A minibinder against a phage head closure protein

The surface covered here is built from a helix, neighbouring strands and loops of the target. Greasy and aromatic residues (Ile14, Trp21, Phe67, Leu69, Leu91, Tyr103) lie among polar ones (Asn68, Gln70) and acids (Glu16, Glu19). The target is a phage head closure protein from Anaerostipes hadrus, possibly one domain of it.

Target sequence: MSRTYDRPISIQRINETTETWEDAYKVHASINKTKADNQYLDAGSIRSKKNLTFEIRYFSDLEDISFNLQAYRIIYQGVPFSIEDYDDYMLQHRSVKILGVSY

The binder is a 78-residue minibinder. Its helix 1 lay along Phe67 and Leu91, while helix 3 covered Ile14, Trp21, Asn68 and Gln70 and placed Arg70 and Arg73 beside the acids.

Starting binder sequence: NDDEGLSPEEREYRRKKARRKRIEAQAVRVMKQIIAQLRAEAAAGDEASAARLKDVLEHLQGPFAIVYVRLKRKADQQ

Modelled complex:
Amino acid sequence: MSRTYDRPISIQRINETTETWEDAYKVHASINKTKADNQYLDAGSIRSKKNLTFEIRYFSDLEDISFNLQAYRIIYQGVPFSIEDYDDYMLQHRSVKILGVSY
Amino acid sequence: NDDEGLSPEEREYRRKKARRKRIEAQAVRVMKQIIAQLRAEAAAGDEASAARLKDVLEHLQGPFAIVYVRLKRKADQQ
């Protein structure tokens, strides 16, 4: 067993007609905290931002996400994450790393 | 020539990524224009514009995603 994908996430797509986010895919991810040099502040004074890397198994529908990052977001544990980067290492189509930032 | 030695698949990937980034930049410019216009209208006393501005600023990712998708579709029609 080379990797554990144990965290459920939802990938949502914007519906421009209704102007609402709709669930597009529900997948399991391996989630790692991205080392952040961002402006993370304590929860007591400002809403915290989290940088997480969501690693999921590749499937062909991910291609649209990679070329349209702004049309998608991730929901993890009820928290929305913007997608800031997508990495299919050397286009091998095995696993994909998606950098998410909470907002 | 930066794409010399790349496979056809790698060149297409880079081309699509560059196109995405151009459309994202356009979306940023459009969003800035929308916000600037709403600010001016709110300052002039337009209550509907002030309410819309508050909504856009509180939920910015949604409006930005909509602008991006609409620009992408327009570009695809050409």

All structures and binding outcomes below were computed, not measured in a laboratory. Each variant was compared with the reference, the best design up to that point; the starting design was the first.

1. The first variant carried Glu9Tyr/Val56Tyr/Tyr68Phe, a change predicted to help by a large margin, so it became the reference. Glu9, on helix 1, had only grazed target Leu91 and His93; Tyr9 lay against both and hydrogen-bonded to Glu63 and His93. Phe68, on helix 3, gave up hydrogen bonds to Asn68 and the Phe67 backbone but still covered Asn68 and Gln70. Residue 56 touched nothing steadily. Replacing an acid near Glu63 with a neutral aromatic plausibly contributed, though the three replacements were not separated.

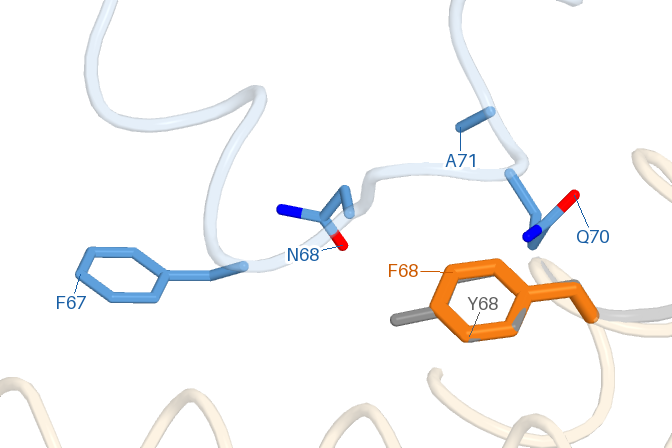
Close-up of Tyr68Phe near target residues Phe67, Asn68, Gln70 and Ala71, with the old side chain gray, the new one orange and the target blue. Only one of the repeated predictions is pictured each time, with dashes for its possible hydrogen bonds; the discussion ignores those that don't recur across predictions.

2. Lys17Arg/Glu24Asp/Phe68Tyr came next, with a predicted binding outlook that was strongly negative; the reference stayed. All three sit on the helices facing the target. Arg17 kept Lys17's contact with Phe67 and added a salt bridge to Asp85, and Tyr68 regained the hydrogen bonds to Asn68 and the Phe67 backbone. The shorter Asp24 made only slight contact with Gln70, and the binder's Tyr13 drew away from Glu63 and Ser66. These modest losses do not fully explain so large a drop.

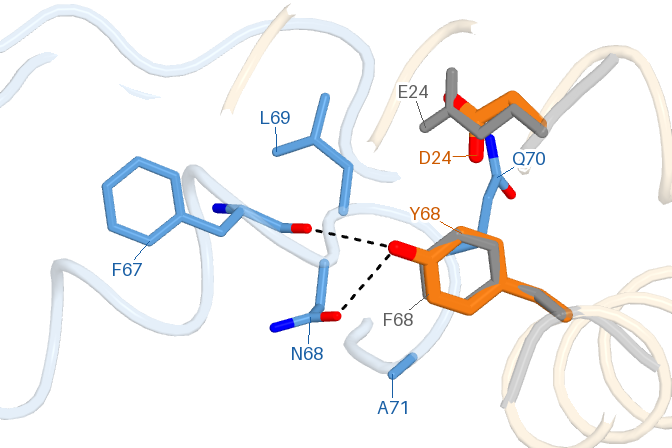
Close-up of Phe68Tyr and Glu24Asp near target residues Phe67, Asn68, Leu69, Gln70 and Ala71.

3. Swapping in Tyr9Ser/Lys17His/Lys72Arg was predicted to leave a much weaker binder of the target, and the reference was kept. Tyr9 had bonded to Glu63 and His93 and covered Leu91; Ser9 just brushed Leu91. His17 lost most of Lys17's contact with Phe67, while Arg72, on helix 3, gained a hydrogen bond to Asn68. Serine is probably too small to replace tyrosine's contacts, but His17 may also have contributed.

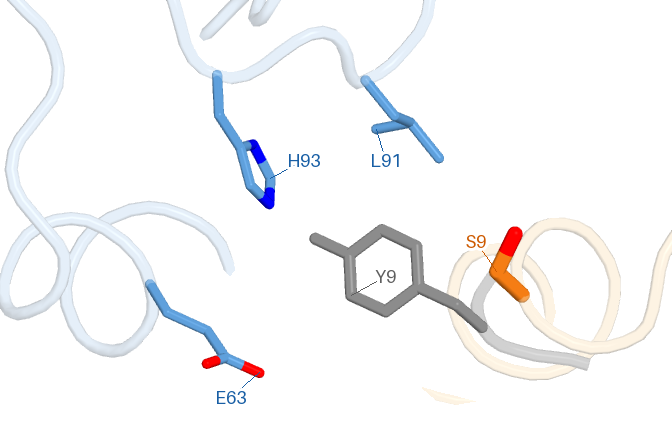
Close-up of Tyr9Ser near target residues Glu63, Leu91 and His93.

4. The fourth variant combined Tyr9Glu/Lys54Arg/Gly62Leu/Phe68Tyr, a change predicted to hurt; the reference stayed. Glu9 still met Leu91 but lost the bonds to Glu63 and His93, perhaps because two acids repel. Leu62, at the start of helix 3, rested on Trp21 more firmly than Gly62 had. Tyr68 again bonded to Asn68 and the Phe67 backbone, and residue 54 had no steady contact before or after. The added contacts did not make up the difference.

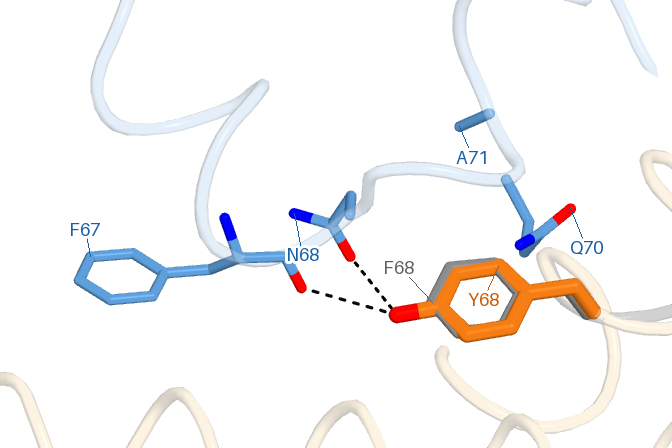
Close-up of Phe68Tyr near target residues Phe67, Asn68, Gln70 and Ala71.

5. For Leu60Pro/Gly62Thr/Phe64Leu/Ile66Val, the predicted binding outlook was positive, and this variant became the reference. Thr62 hydrogen-bonded to Trp21, where Gly62 had offered only a slight touch. Val66 kept Ile66's contacts with Ile14 and Glu19 and added Glu16; Leu64 stayed on Gln70. Residue 60, in the loop before helix 3, had no steady contact either way. Some helix 1 contacts were lost, including Tyr13's hydrogen bond to Ser66. Threonine's polar side chain, absent in glycine, may have helped, but the four replacements arrived together.

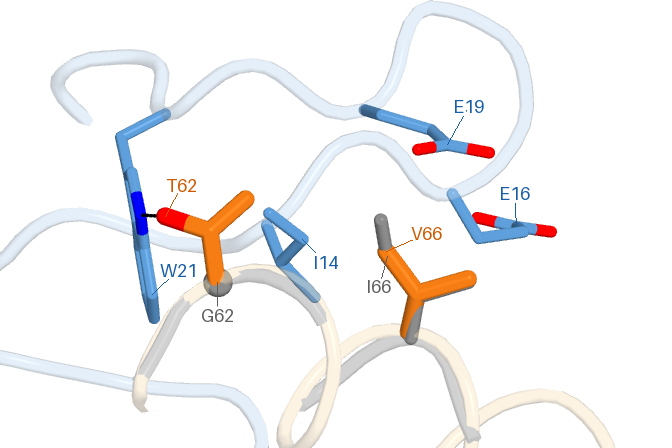
Close-up of Ile66Val and Gly62Thr near target residues Ile14, Glu16, Glu19 and Trp21.

6. Swapping in Glu24Lys/Leu64Thr/Ala65Phe was predicted to leave a far weaker binder, and the reference was kept. Ala65 had nestled against Ile14 and Trp21, Leu64 had covered Gln70, and Glu24 had lightly touched Leu69 and Gln70. The model could no longer place the variant dependably, so its new contacts cannot be read. Phenylalanine is much bulkier than alanine and may not have fitted at 65.

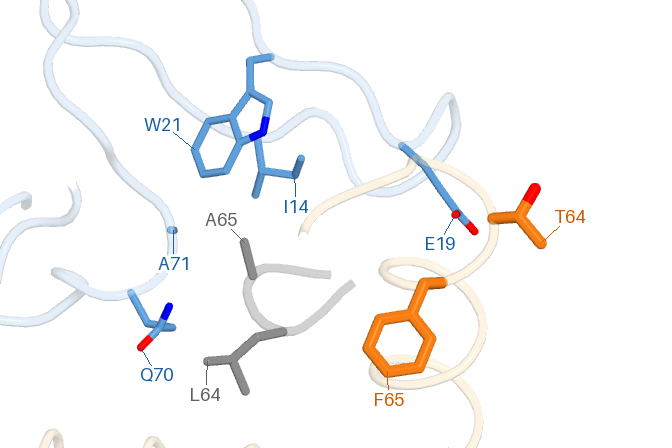
Close-up of Ala65Phe and Leu64Thr, laid onto the earlier design's pose, near target residues Ile14, Glu19, Trp21, Gln70 and Ala71.

7. Another helix 3 variant, Thr62Val/Ala65Met/Arg70Tyr, was predicted to hurt badly, and the reference stayed. Before the change, Thr62 bonded to Trp21, Ala65 sat on Ile14 and Trp21, and Arg70 bonded to the Glu16 backbone and formed a salt bridge with Glu19. No trustworthy placement emerged afterwards. Tyrosine lacks the positive charge that arginine offered Glu19, a possible cause, though the other two replacements could equally be to blame.

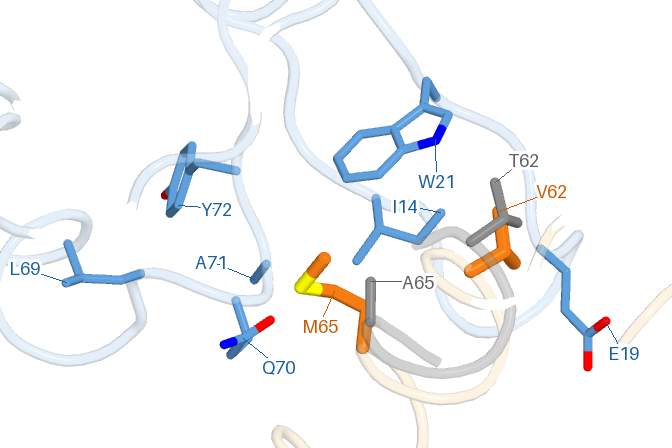
Close-up of Ala65Met and Thr62Val near target residues Ile14, Glu19, Trp21, Leu69, Gln70, Ala71 and Tyr72.

8. Val28Lys/Asp55Phe/Pro63Leu had a positive predicted binding outlook and became the reference. Residues 28 and 63 had no steady contact before or after. Phe55, on helix 2, lightly touched Glu19, which Asp55 had not. Nearby Tyr56, previously idle, now lay against Glu19 and hydrogen-bonded to it, while Arg70 lost its salt bridge to the same residue. Removing an acid close to Glu19 may have eased repulsion there, but the gain cannot be pinned to one replacement.

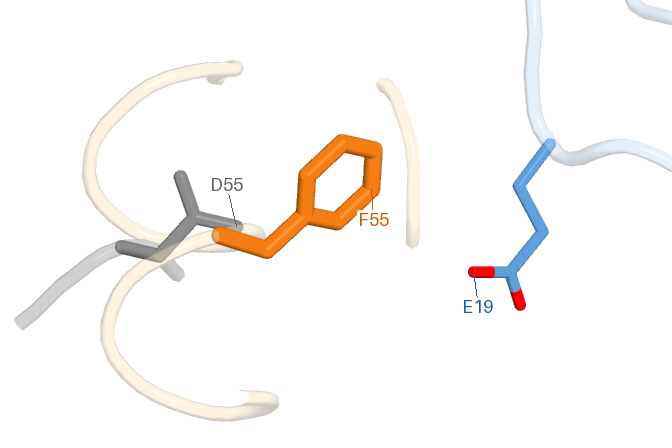
Close-up of Asp55Phe near target residue Glu19.

9. Swapping in Arg20Tyr/Leu64Phe/Arg73Lys was predicted to leave a weaker binder of the target, so the reference was retained. Arg20, on helix 1, had bonded to the Ser66 backbone; Tyr20 lost that bond while spreading over Phe67, Asn68, Leu69 and Gln70. Phe64 remained on Gln70, and Lys73 preserved the salt bridge to Glu16. The lost polar link at 20 is one plausible reason, since the other two sites kept their listed contacts.

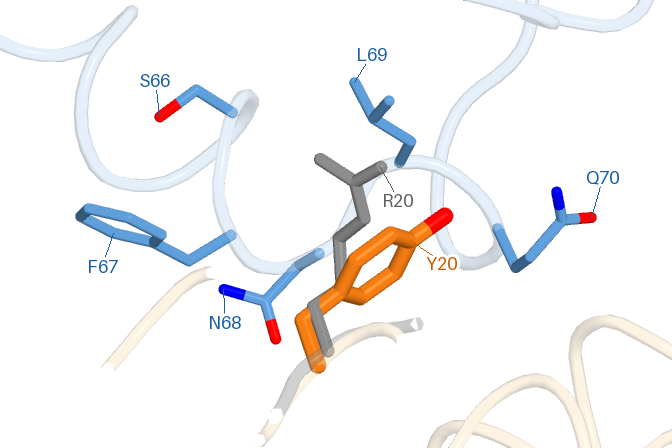
Close-up of Arg20Tyr near target residues Ser66, Phe67, Asn68, Leu69 and Gln70.

10. The Tyr9Asp/Phe55Asn/Leu64Lys change was predicted to hurt, and the reference stayed. Asp9 kept only a trace of contact with Leu91 and lost Tyr9's bonds to Glu63 and His93. Asn55 no longer reached Glu19, while Lys64 still covered Gln70. Arg70 recovered its salt bridge to Glu19, which was not enough to compensate. A short acid near Glu63 is a likely liability, although the variant does not isolate it.

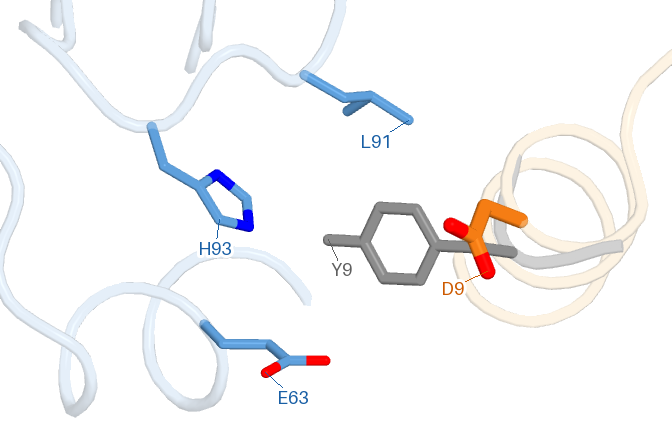
Close-up of Tyr9Asp near target residues Glu63, Leu91 and His93.

11. For Glu10Asp/Ala65Leu/Arg73Tyr, the predicted binding outlook was strongly negative; the reference was kept. Glu10 had rested on Leu91, Ala65 on Ile14 and Trp21, and Arg73 had formed a salt bridge with Glu16. The variant had no reliable placement on the target. Leucine's extra bulk at 65 may have been hard to accommodate, but the loss of Arg73's charge is a rival explanation.

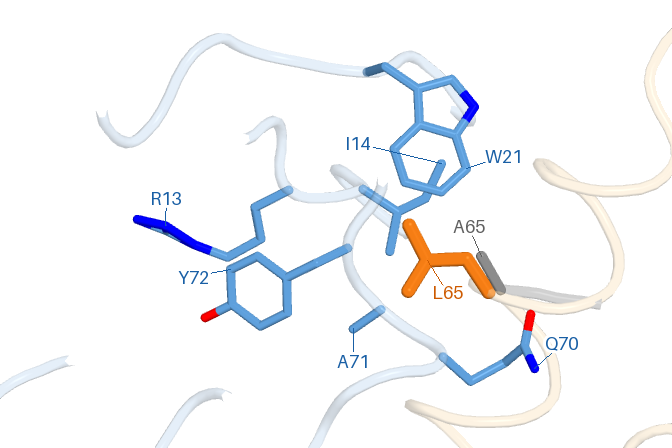
Close-up of Ala65Leu, laid onto the earlier design's pose, near target residues Arg13, Ile14, Trp21, Gln70, Ala71 and Tyr72.

12. Swapping in Tyr13Leu/Lys16Val/Thr62Tyr/Val69Thr was predicted to leave a much weaker binder, and the reference stayed. Tyr13 had covered Glu63, Phe67 and Leu91, with Lys16 beside it on Phe67. On helix 3, Thr62 had touched Glu19 and bonded to Trp21, and Val69 had met Glu16 and Ala71. The model lost confidence in the whole placement. Losing the aromatic ring at 13 may matter, but four simultaneous replacements leave the cause open.

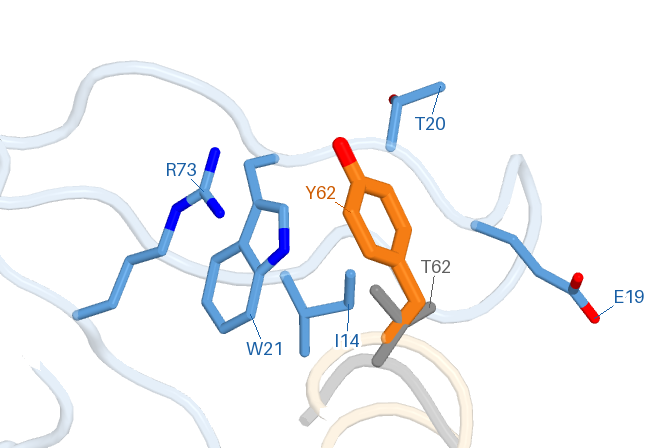
Close-up of Thr62Tyr near target residues Ile14, Glu19, Thr20, Trp21 and Arg73.

13. Glu10Arg/Arg20Met/Phe68Ile was a change predicted to hurt, so the reference was unchanged. Arg10 kept its place on Leu91 and gained a hydrogen bond to the Met90 backbone. Met20 touched only Phe67, losing Leu69 and the bond to the Ser66 backbone. Ile68 kept Gln70 but lost Asn68 and Ala71. Methionine cannot supply arginine's hydrogen bonds, which may account for part of the decline.

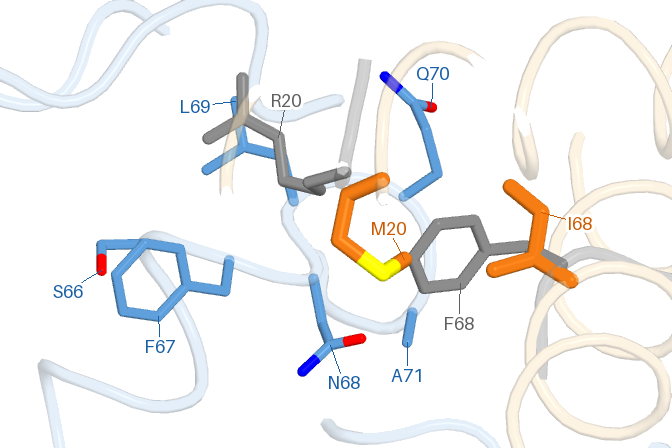
Close-up of Arg20Met and Phe68Ile near target residues Ser66, Phe67, Asn68, Leu69, Gln70 and Ala71.

14. Glu10Lys/Tyr13Phe/Glu24Lys had a neutral predicted binding outlook, about level with the reference, which was kept. Lys10 stayed on Leu91, and Phe13 held all of Tyr13's contacts with Glu63, Phe67 and Leu91. Lys24 covered Gln70, though Leu64 lost its contact there. Tyr13 had made no hydrogen bond in the reference, so its hydroxyl was probably dispensable.

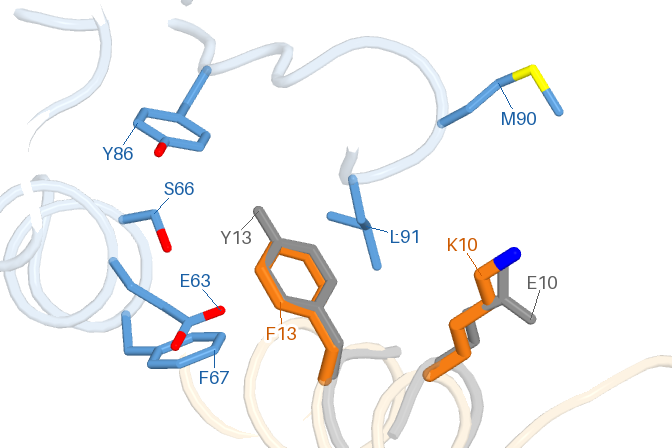
Close-up of Tyr13Phe and Glu10Lys near target residues Glu63, Ser66, Phe67, Tyr86, Met90 and Leu91.

15. Swapping in Tyr9Phe/Lys16Phe/Tyr56Phe/Gln61Arg was predicted to leave a far weaker binder of the target; the reference stayed. Phe9 lost every steady contact, and Phe56 stayed against Glu19 without its hydrogen bond. Phe16 covered Ser66 and Phe67, but Tyr13 lost Glu63 and Phe67. Arg61, in the loop, touched Ser82 and Tyr103 yet sat near the target's like-charged Lys49. The missing hydroxyls at 9 and 56 offer one plausible reason.

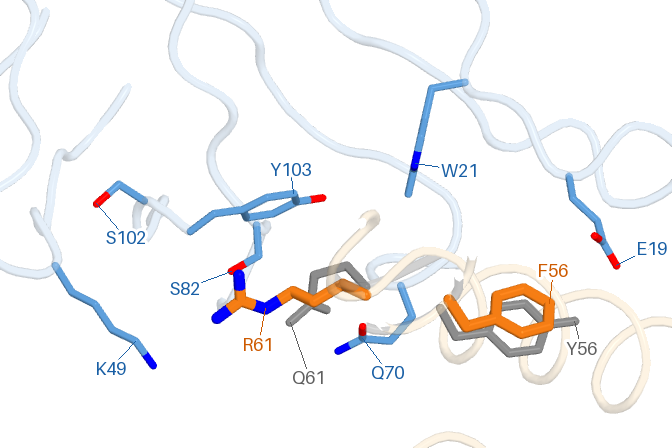
Close-up of Gln61Arg and Tyr56Phe near target residues Glu19, Trp21, Lys49, Gln70, Ser82, Ser102 and Tyr103.

16. The Arg20Met/Tyr56His/Leu64Ile/Val69Met change was predicted to hurt, and the reference was retained. Met20 covered Phe67, Asn68 and Leu69 but again lacked the bond to the Ser66 backbone. His56 lost Glu19 altogether. Ile64 stayed on Gln70, and Met69 added Ile14 to Val69's contacts. Wider greasy contact apparently did not offset the lost polar links.

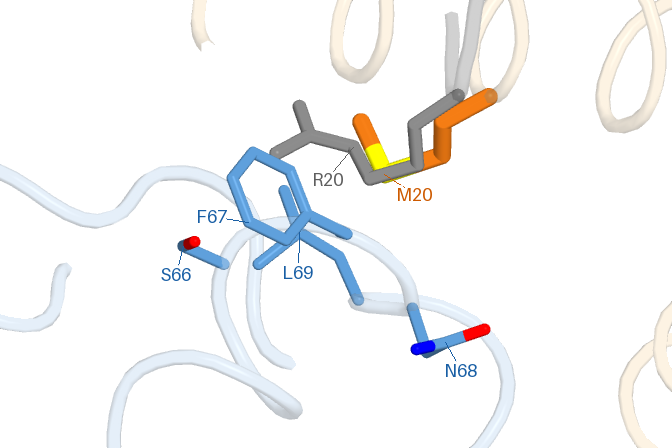
Close-up of Arg20Met near target residues Ser66, Phe67, Asn68 and Leu69.

17. For Glu10Asp/Tyr56Asp/Phe68Val, the predicted binding outlook was strongly negative, and the reference stayed. Asp10 scarcely reached Leu91. Asp56 replaced a hydrogen bond to Glu19 with a neighbouring like charge, a likely source of repulsion. Val68 held Gln70 but lost Asn68 and Ala71, and Tyr9 lost its contacts with Glu63 and Leu91, though its hydrogen bonds were not listed as lost.

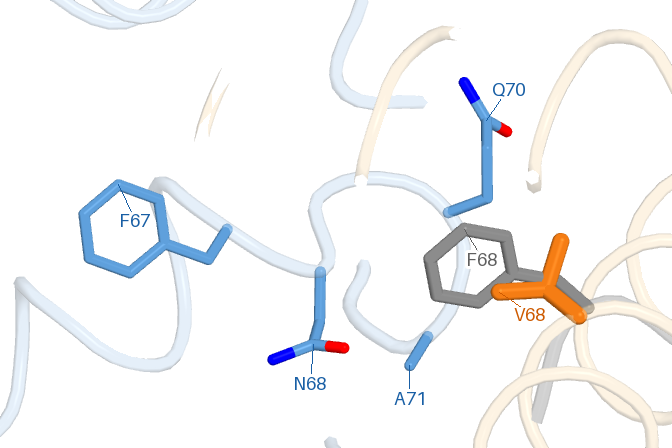
Close-up of Phe68Val near target residues Phe67, Asn68, Gln70 and Ala71.

The best design overall was the eighth variant, predicted to bind far better than the starting design.

Final binder sequence: NDDEGLSPYEREYRRKKARRKRIEAQAKRVMKQIIAQLRAEAAAGDEASAARLKFYLEHPQTLLAVVFVRLKRKADQQ

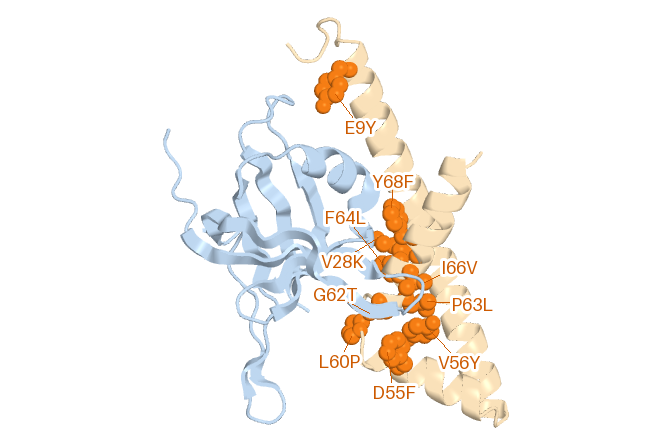
The whole final complex, with the target pale blue, the binder pale orange and the side chains that differ from the start shown as orange spheres.

What this target wants from a binder

The predictions favor aromatic residues on helix 1: tyrosine at 9, able to bond to target Glu63 and His93, and tyrosine or phenylalanine at 13, against Phe67 and Leu91. Serine, acids and phenylalanine at 9 all appeared in weaker variants. Arginine at 20 is favored for its bond to the Ser66 backbone; tyrosine and methionine lost it.

On helix 3, the predictions favor a small alanine at 65 beside Ile14 and Trp21, since all three variants with a larger residue there lost a dependable placement. Phenylalanine at 68 looks best over Asn68, Gln70 and Ala71, though the tyrosine, isoleucine and valine variants carried other replacements too. Threonine suits 62, near Trp21. Positive charge belongs at 70 and 73, facing Glu16 and Glu19; lysine kept the salt bridge at 73.

On helix 2, tyrosine at 56 suits Glu19. The main things to avoid are acids near Glu19 or Glu63, bulk at 65, and probably positive charge at 61 near Lys49. Because replacements nearly always came in groups, these remain leanings, not proven rules.